Student: The target is YuzD, a putative disulfide oxidoreductase from Bacillus subtilis.

Target sequence: MMKPVMLSVYGAENVCASCVNMPTAKDTYEWLEAALKRKYPNQPFEMQYIDIHEPPDNEHAKELAEKIRNDEYFYPLVLVEDKIVGEGNPKLKDVYEEMEKHGYTENR

Starting minibinder: NPNFGPNGEPSASFIYYVIAIYLFRLSNALGVDVDVYTELENFFEDIPDDEVPSAELLARIAALAERLRQQVLEAAKKKAQ

The two are predicted to dock like this:
């Protein structure tokens, strides 16, 4: 039995960008969650949303949030475990490919 | 920035992402869970991420987006029956 993979979506809340019909990081989180549940219905995974201005109390999340705030990456930033699979405009194909490297398969 | 070409025109990957989120928001507003994203992904599979689509390609993308929107509406109509 493999350990559930963690997906992390880094984003910023309450930015004026959410005042238009542009995708938000929260929309991206929810979209990815729904897509992964549909594709891997019997294979549990974990998800977290990380606000880059209020990261959780762990060193990796704090460091990455700081890099995003310093414009070293575009957000929303999507990770599977520690690997960036989406920067700015994630694609389901890129997320699926990384999940499958961790042992996920559509027929399970 | 992967979202835009050199003249500020949206890239193919950004257009894909905007359409995907639009369809997801629409599905949520109508209370349906429908997979329109496999077809969307398949259409964009052979288009380079950084390509700024031609007017002809944009028309084809718009037609696709409208067709997928109608699929969401039809799913909502069937659920309401």
């Amino acid at each position: 039995m493999m350990k559930p993979v963690m997906l992390s979506v880094y984003g910023a809340e309450n930015v004026c960008a959410s005042c238009v019909n542009m995708p938000t990081a929260k929309d991206t989180y929810e979209w990815l969650e729904a897509a992964l549940k549909r594709k891997y219905p019997n294979q549990p995974f974990e998800m977290q949303y990380i606000d880059i201005h209020e990261p959780p109390d762990n060193e990796h999340a704090k460091e990455l949030a700081e890099k995003i705030r310093n414009d070293e990456y575009f957000y929303p930033l999507v990770l599977v475990e520690d690997k960036i699979v989406g920067e700015g405009n994630p694609k389901l194909k890129d997320v699926y490919e990384e999940m499958e490297k961790h042992g996920y398969t559509e027929n399970r | 920035n992967p979202n835009f070409g050199p003249n500020g025109e949206p890239s193919a990957s950004f257009i894909y992402y905007v359409i995907a989120i639009y369809l997801f928001r629409l599905s949520n507003a109508l209370g349906v869970d429908v997979d329109v994203y496999t077809e969307l992904e398949n259409f964009f599979e052979d288009i380079p991420d950084d390509e700024v689509p031609s007017a002809e390609l944009l028309a084809r993308i718009a037609a696709l987006a409208e067709r997928l929107r109608q699929q969401v509406l039809e799913a909502a109509k069937k659920k309401a029956q």

Tutor: All structures and binding effects here are computed predictions, not measurements.

Student: Is the effect on affinity of changing the binder's arginine 25 to methionine and glutamate 41 to tryptophan positive, negative, or null?

Tutor: Strongly negative, by prediction. In the start, Arg25 forms a salt bridge with target Asp27, and Glu41 hydrogen-bonds to the backbone of target Lys93. The mutant cannot be placed reliably, so losing these polar links is only a plausible cause. The start remains the working design.

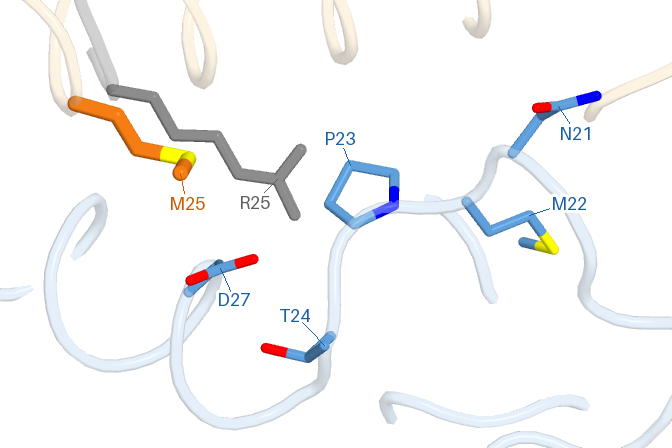
Arginine 25 to methionine near target Met22 and Asp27, with the old side chain gray, the new one orange and target residues blue. In every panel, a dashed line is a polar contact in that particular model; the description keeps to bonds found in a majority of the models.

Student: Does the mutant with proline 2 to arginine and serine 13 to glycine show enhanced affinity over the working design?

Tutor: No, predicted affinity is comparable. Position 2 trades packing against target Phe74 for a salt bridge with target Glu87, while position 13 loses its hydrogen bond to target Asn89. Gain and loss may cancel, and neither substitution is kept.

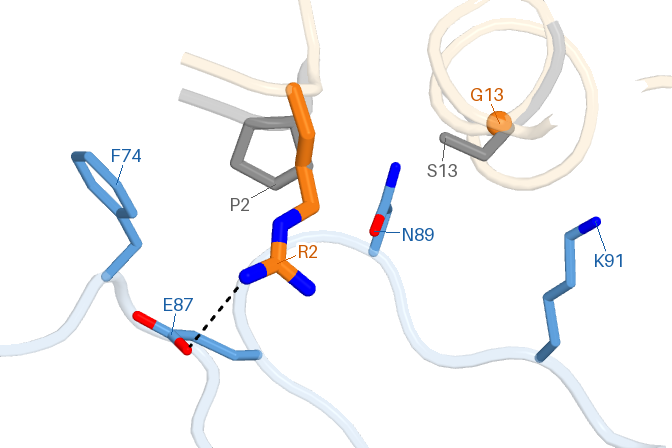
Proline 2 to arginine and serine 13 to glycine, near target Phe74, Glu87 and Asn89.

Student: Summarise the binding consequence of serine 13 to glycine with tyrosine 37 to aspartate.

Tutor: Enhanced binding is predicted. On the second helix, Tyr37 lies against the target's Trp31, Arg38 and Leu92. Asp37 still touches the leucine, but hydrogen-bonds to the tryptophan and pairs with the arginine, which also gains a salt bridge from binder Asp35. An acid probably suits this positive patch, though neither substitution is tested alone. Both enter the working design.

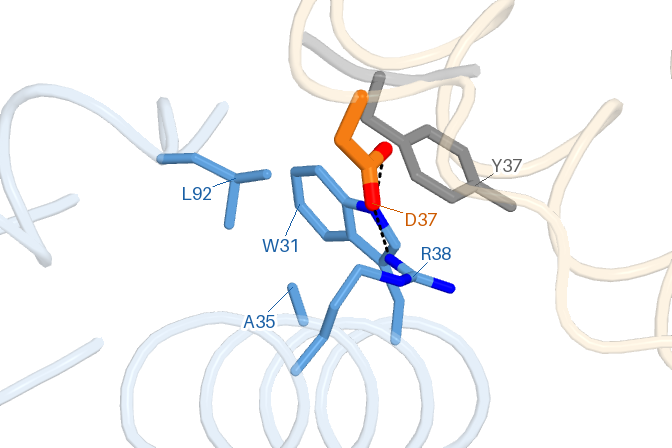
Tyrosine 37 to aspartate, near target Trp31, Arg38 and Leu92.

Student: Briefly, what is the expected effect of aspartate 35 to glutamine with phenylalanine 44 to tyrosine?

Tutor: They are expected to diminish binding. Gln35 replaces the salt bridge to target Arg38 with a hydrogen bond, Tyr44 finds no lasting partner, and binder Asp37 loses its bond to target Trp31. Less negative charge beside Arg38 may be the cost. Both are dropped.

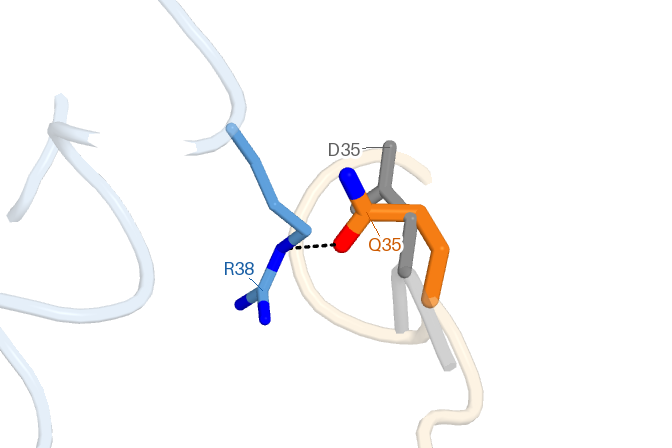
Aspartate 35 to glutamine, beside target Arg38.

Student: Is the effect of asparagine 28 to lysine with glutamate 45 to aspartate positive, negative, or null?

Tutor: Positive for predicted affinity. The old side chains only graze the target, whereas Lys28 forms a salt bridge with its Glu30, and Asp45 another with its Lys93. Either pairing could help, and both substitutions are carried forward.

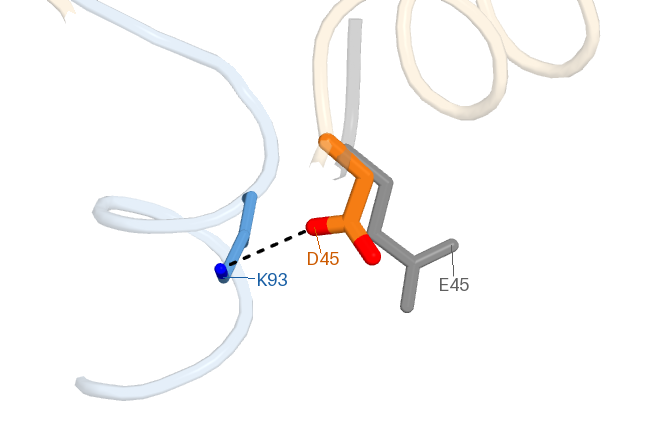
Glutamate 45 to aspartate, beside target Lys93.

Student: Do asparagine 3 to glutamine, tyrosine 17 to glutamine and phenylalanine 24 to isoleucine together enhance affinity?

Tutor: No, modelled affinity is greatly diminished. Tyr17 nestles among the target's Pro23, Trp31, Pro76 and Pro90 and hydrogen-bonds to its Thr28. Gln17 makes new hydrogen bonds but abandons Pro23, Thr28 and Pro76. Ile24 loses the phenylalanine's contact with target Glu30 and Trp31, and Gln3 bonds to target Gly88 instead of Asn89. Removing two aromatic rings probably leaves the interface poorly filled. None is kept.

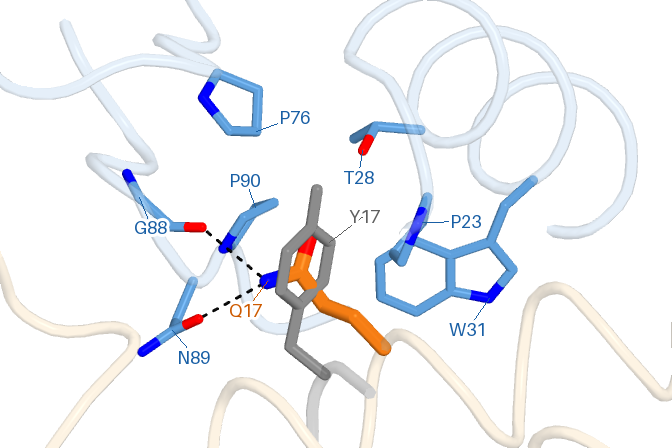
Tyrosine 17 to glutamine, among target Pro23, Thr28, Trp31 and Asn89.

Student: Summarise the consequence of phenylalanine 14 to methionine with arginine 25 to lysine.

Tutor: Essentially unaltered binding is predicted. Met14 rests against target Met22 as the ring does. Lys25 preserves the salt bridge to target Asp27, though not the arginine's bond to the Met22 backbone. These look like workable equivalents, and the working design stands.

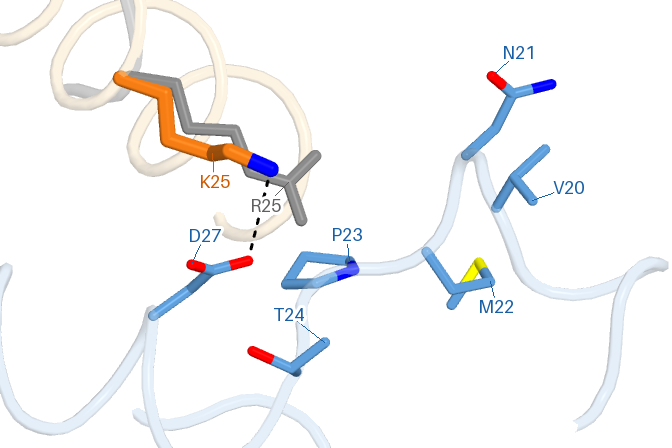
Arginine 25 to lysine, near target Met22 and Asp27.

Student: What should I expect from asparagine 1 to valine with glycine 13 to threonine?

Tutor: They are expected to weaken binding. Thr13 gains packing against target Asn89, but binder Pro2 loses its backbone bond to that residue, and the binder's first two residues both leave target Phe74. The amino terminus may be dislodged by either substitution, and both are discarded.

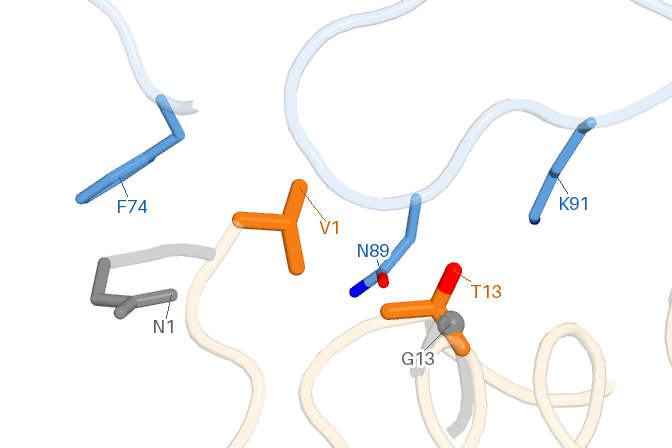
Glycine 13 to threonine and asparagine 1 to valine, near target Phe74 and Asn89.

Student: Take phenylalanine 14 to methionine, tyrosine 16 to arginine and arginine 25 to lysine: positive, negative, or null?

Tutor: Positive for computed affinity. Tyr16 contacts target Trp31 and bonds to the backbone of target Leu92. Arg16 instead hydrogen-bonds to both backbone and side chain of target Asn89, despite the like charge of target Lys91 nearby. Binder Glu41 picks up the Leu92 bond, while Asp37 loses its bridge to target Arg38. The other two substitutions are neutral as a pair, so Arg16 probably brings the gain. All three join the working design.

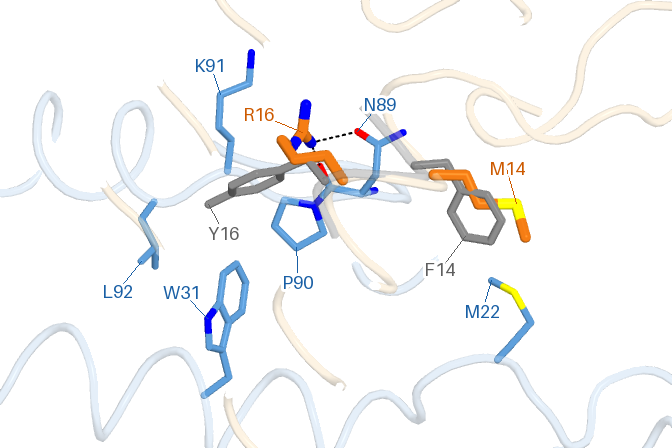
Tyrosine 16 to arginine and phenylalanine 14 to methionine, near target Met22, Asn89 and Lys91.

Student: Does the mutant with tyrosine 17 to leucine, isoleucine 21 to methionine and lysine 25 to arginine show enhanced affinity?

Tutor: No, predicted affinity is diminished. Met21 retains the isoleucine's contacts and Arg25 still pairs with target Asp27. Leu17, however, has no hydroxyl to offer target Thr28, and binder Val18 parts from target Pro23. Both replacements of Tyr17 lose the Thr28 bond, which suggests that it matters. This mutant is set aside.

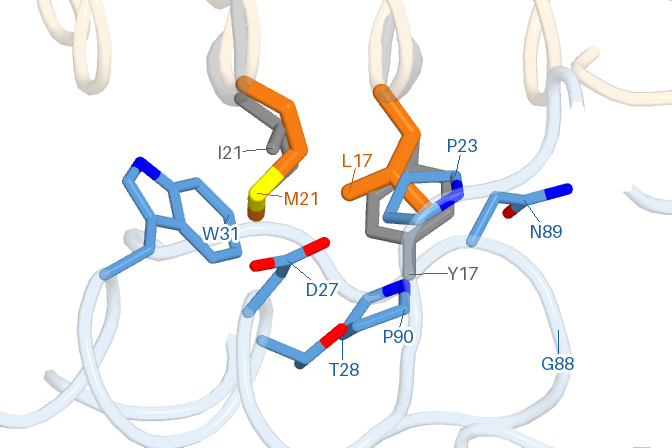
Tyrosine 17 to leucine and isoleucine 21 to methionine, near target Pro23, Thr28 and Trp31.

Student: Summarise the consequence of asparagine 3 to glutamine, glutamate 9 to leucine and methionine 14 to phenylalanine.

Tutor: Modelled binding is about the same. Gln3 keeps the bond to the backbone of target Gly88, position 9 has no stable contact either way, and Phe14 still meets target Met22. Some links to the target's Asn89 and Lys91 disappear, and the contacts don't explain why that costs so little. Nothing is carried forward.

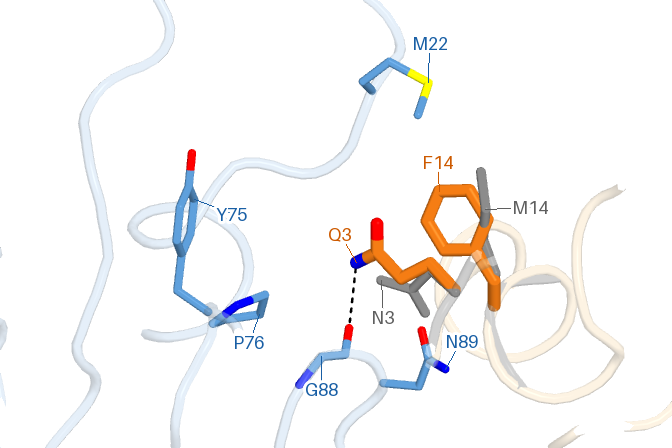
Asparagine 3 to glutamine and methionine 14 to phenylalanine, near target Met22, Gly88 and Asn89.

Student: In short, what is the expected effect of arginine 16 to tryptophan with alanine 20 to leucine?

Tutor: They are expected to diminish binding sharply. Trp16 touches target Asn89 without the arginine's hydrogen bonds, and binder Asn3 loses its bonds to the same loop. Leu20 meets target Trp31 as the alanine does, so the added bulk at either position may shift the first helix. Both are rejected.

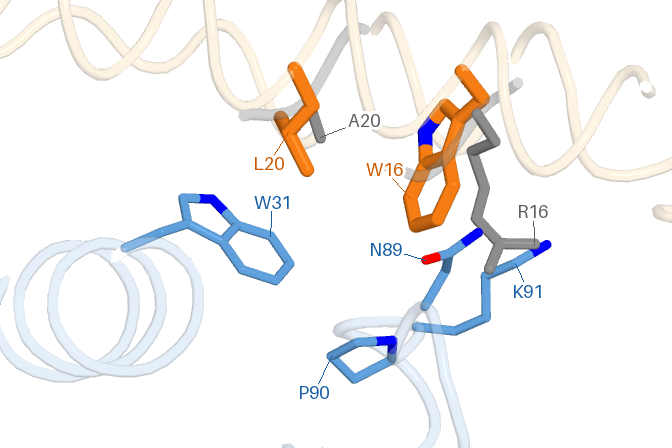
Arginine 16 to tryptophan and alanine 20 to leucine, near target Trp31, Asn89 and Lys91.

Student: Is asparagine 1 to glutamine with arginine 16 to glutamate positive, negative, or null?

Tutor: Negative for predicted affinity. Glu16 forms a salt bridge with target Lys91, and Gln1 moves from target Phe74 to bond with Asn89. Yet binder positions 3 and 16 lose their hydrogen bonds to that Asn89 loop, which seem worth more than the new charge pair. The working design is unchanged.

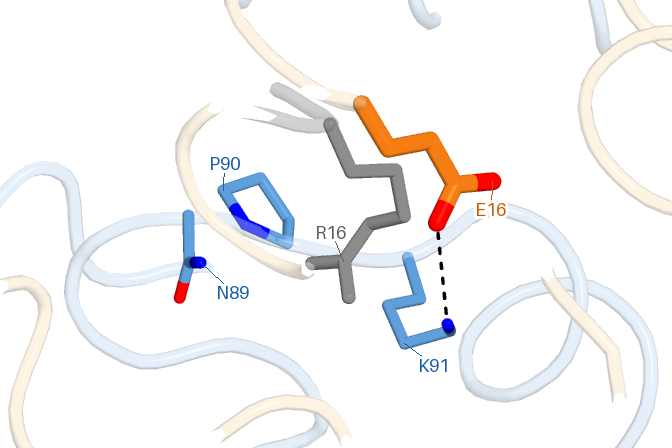
Arginine 16 to glutamate, near target Asn89, Pro90 and Lys91.

Student: Does proline 2 to arginine with methionine 14 to glutamate enhance affinity?

Tutor: No, computed affinity is comparable. Arg2 leaves target Phe74 and hydrogen-bonds to the target's Glu87 backbone and Asn89. That may offset Glu14 only brushing target Met22, along with the polar links lost by binder Asn3, Arg16 and Asp49. Neither substitution is adopted.

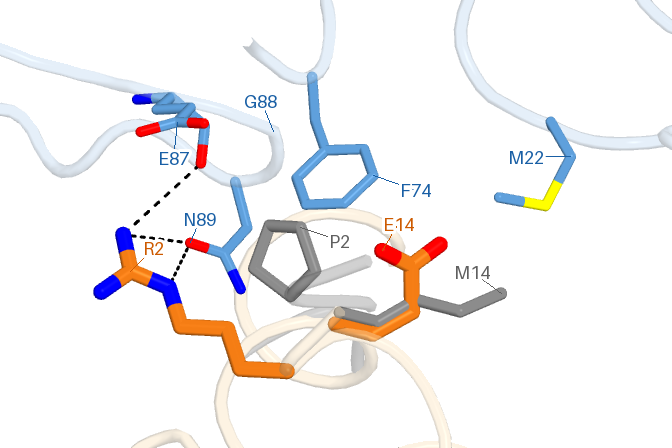
Proline 2 to arginine and methionine 14 to glutamate, near target Met22, Phe74, Glu87 and Asn89.

Student: Which design ranks highest overall?

Tutor: The one carrying Gly13, Met14, Arg16, Lys25, Lys28, Asp37 and Asp45. It is predicted to bind far better than the start, with a confidently modelled interface.

Its sequence: NPNFGPNGEPSAGMIRYVIAIYLFKLSKALGVDVDVDTELENFFDDIPDDEVPSAELLARIAALAERLRQQVLEAAKKKAQ

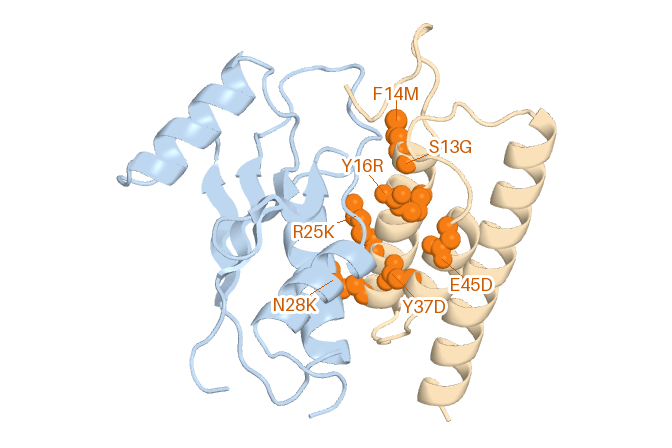
The final complex, target pale blue and binder pale orange, with side chains that differ from the start as orange spheres.

Student: What does this target want from a binder?

Tutor: The predictions favor a first helix that lays Tyr17, Ala20, Ile21 and Phe24 over the target's surface around Pro23 and Trp31, with the tyrosine bonding to target Thr28. Binder Asn3 and Arg16 supply hydrogen bonds to the target's Asn89 loop, while position 14 accepts methionine or phenylalanine.

Around that core they favor complementary charges: lysine or arginine at 25 and lysine at 28 for target Asp27 and Glu30, acids at 33, 35 and 37 around target Arg38, and acids at 41, 45 and 49 for target Lys91 and Lys93.

Because the substitutions come in groups, the warnings are inferences, but the predictions argue against removing the rings at 17 and 24, combining tryptophan at 16 with leucine at 20, putting an acid at 16, or neutralizing the charges at 25, 35 and 41.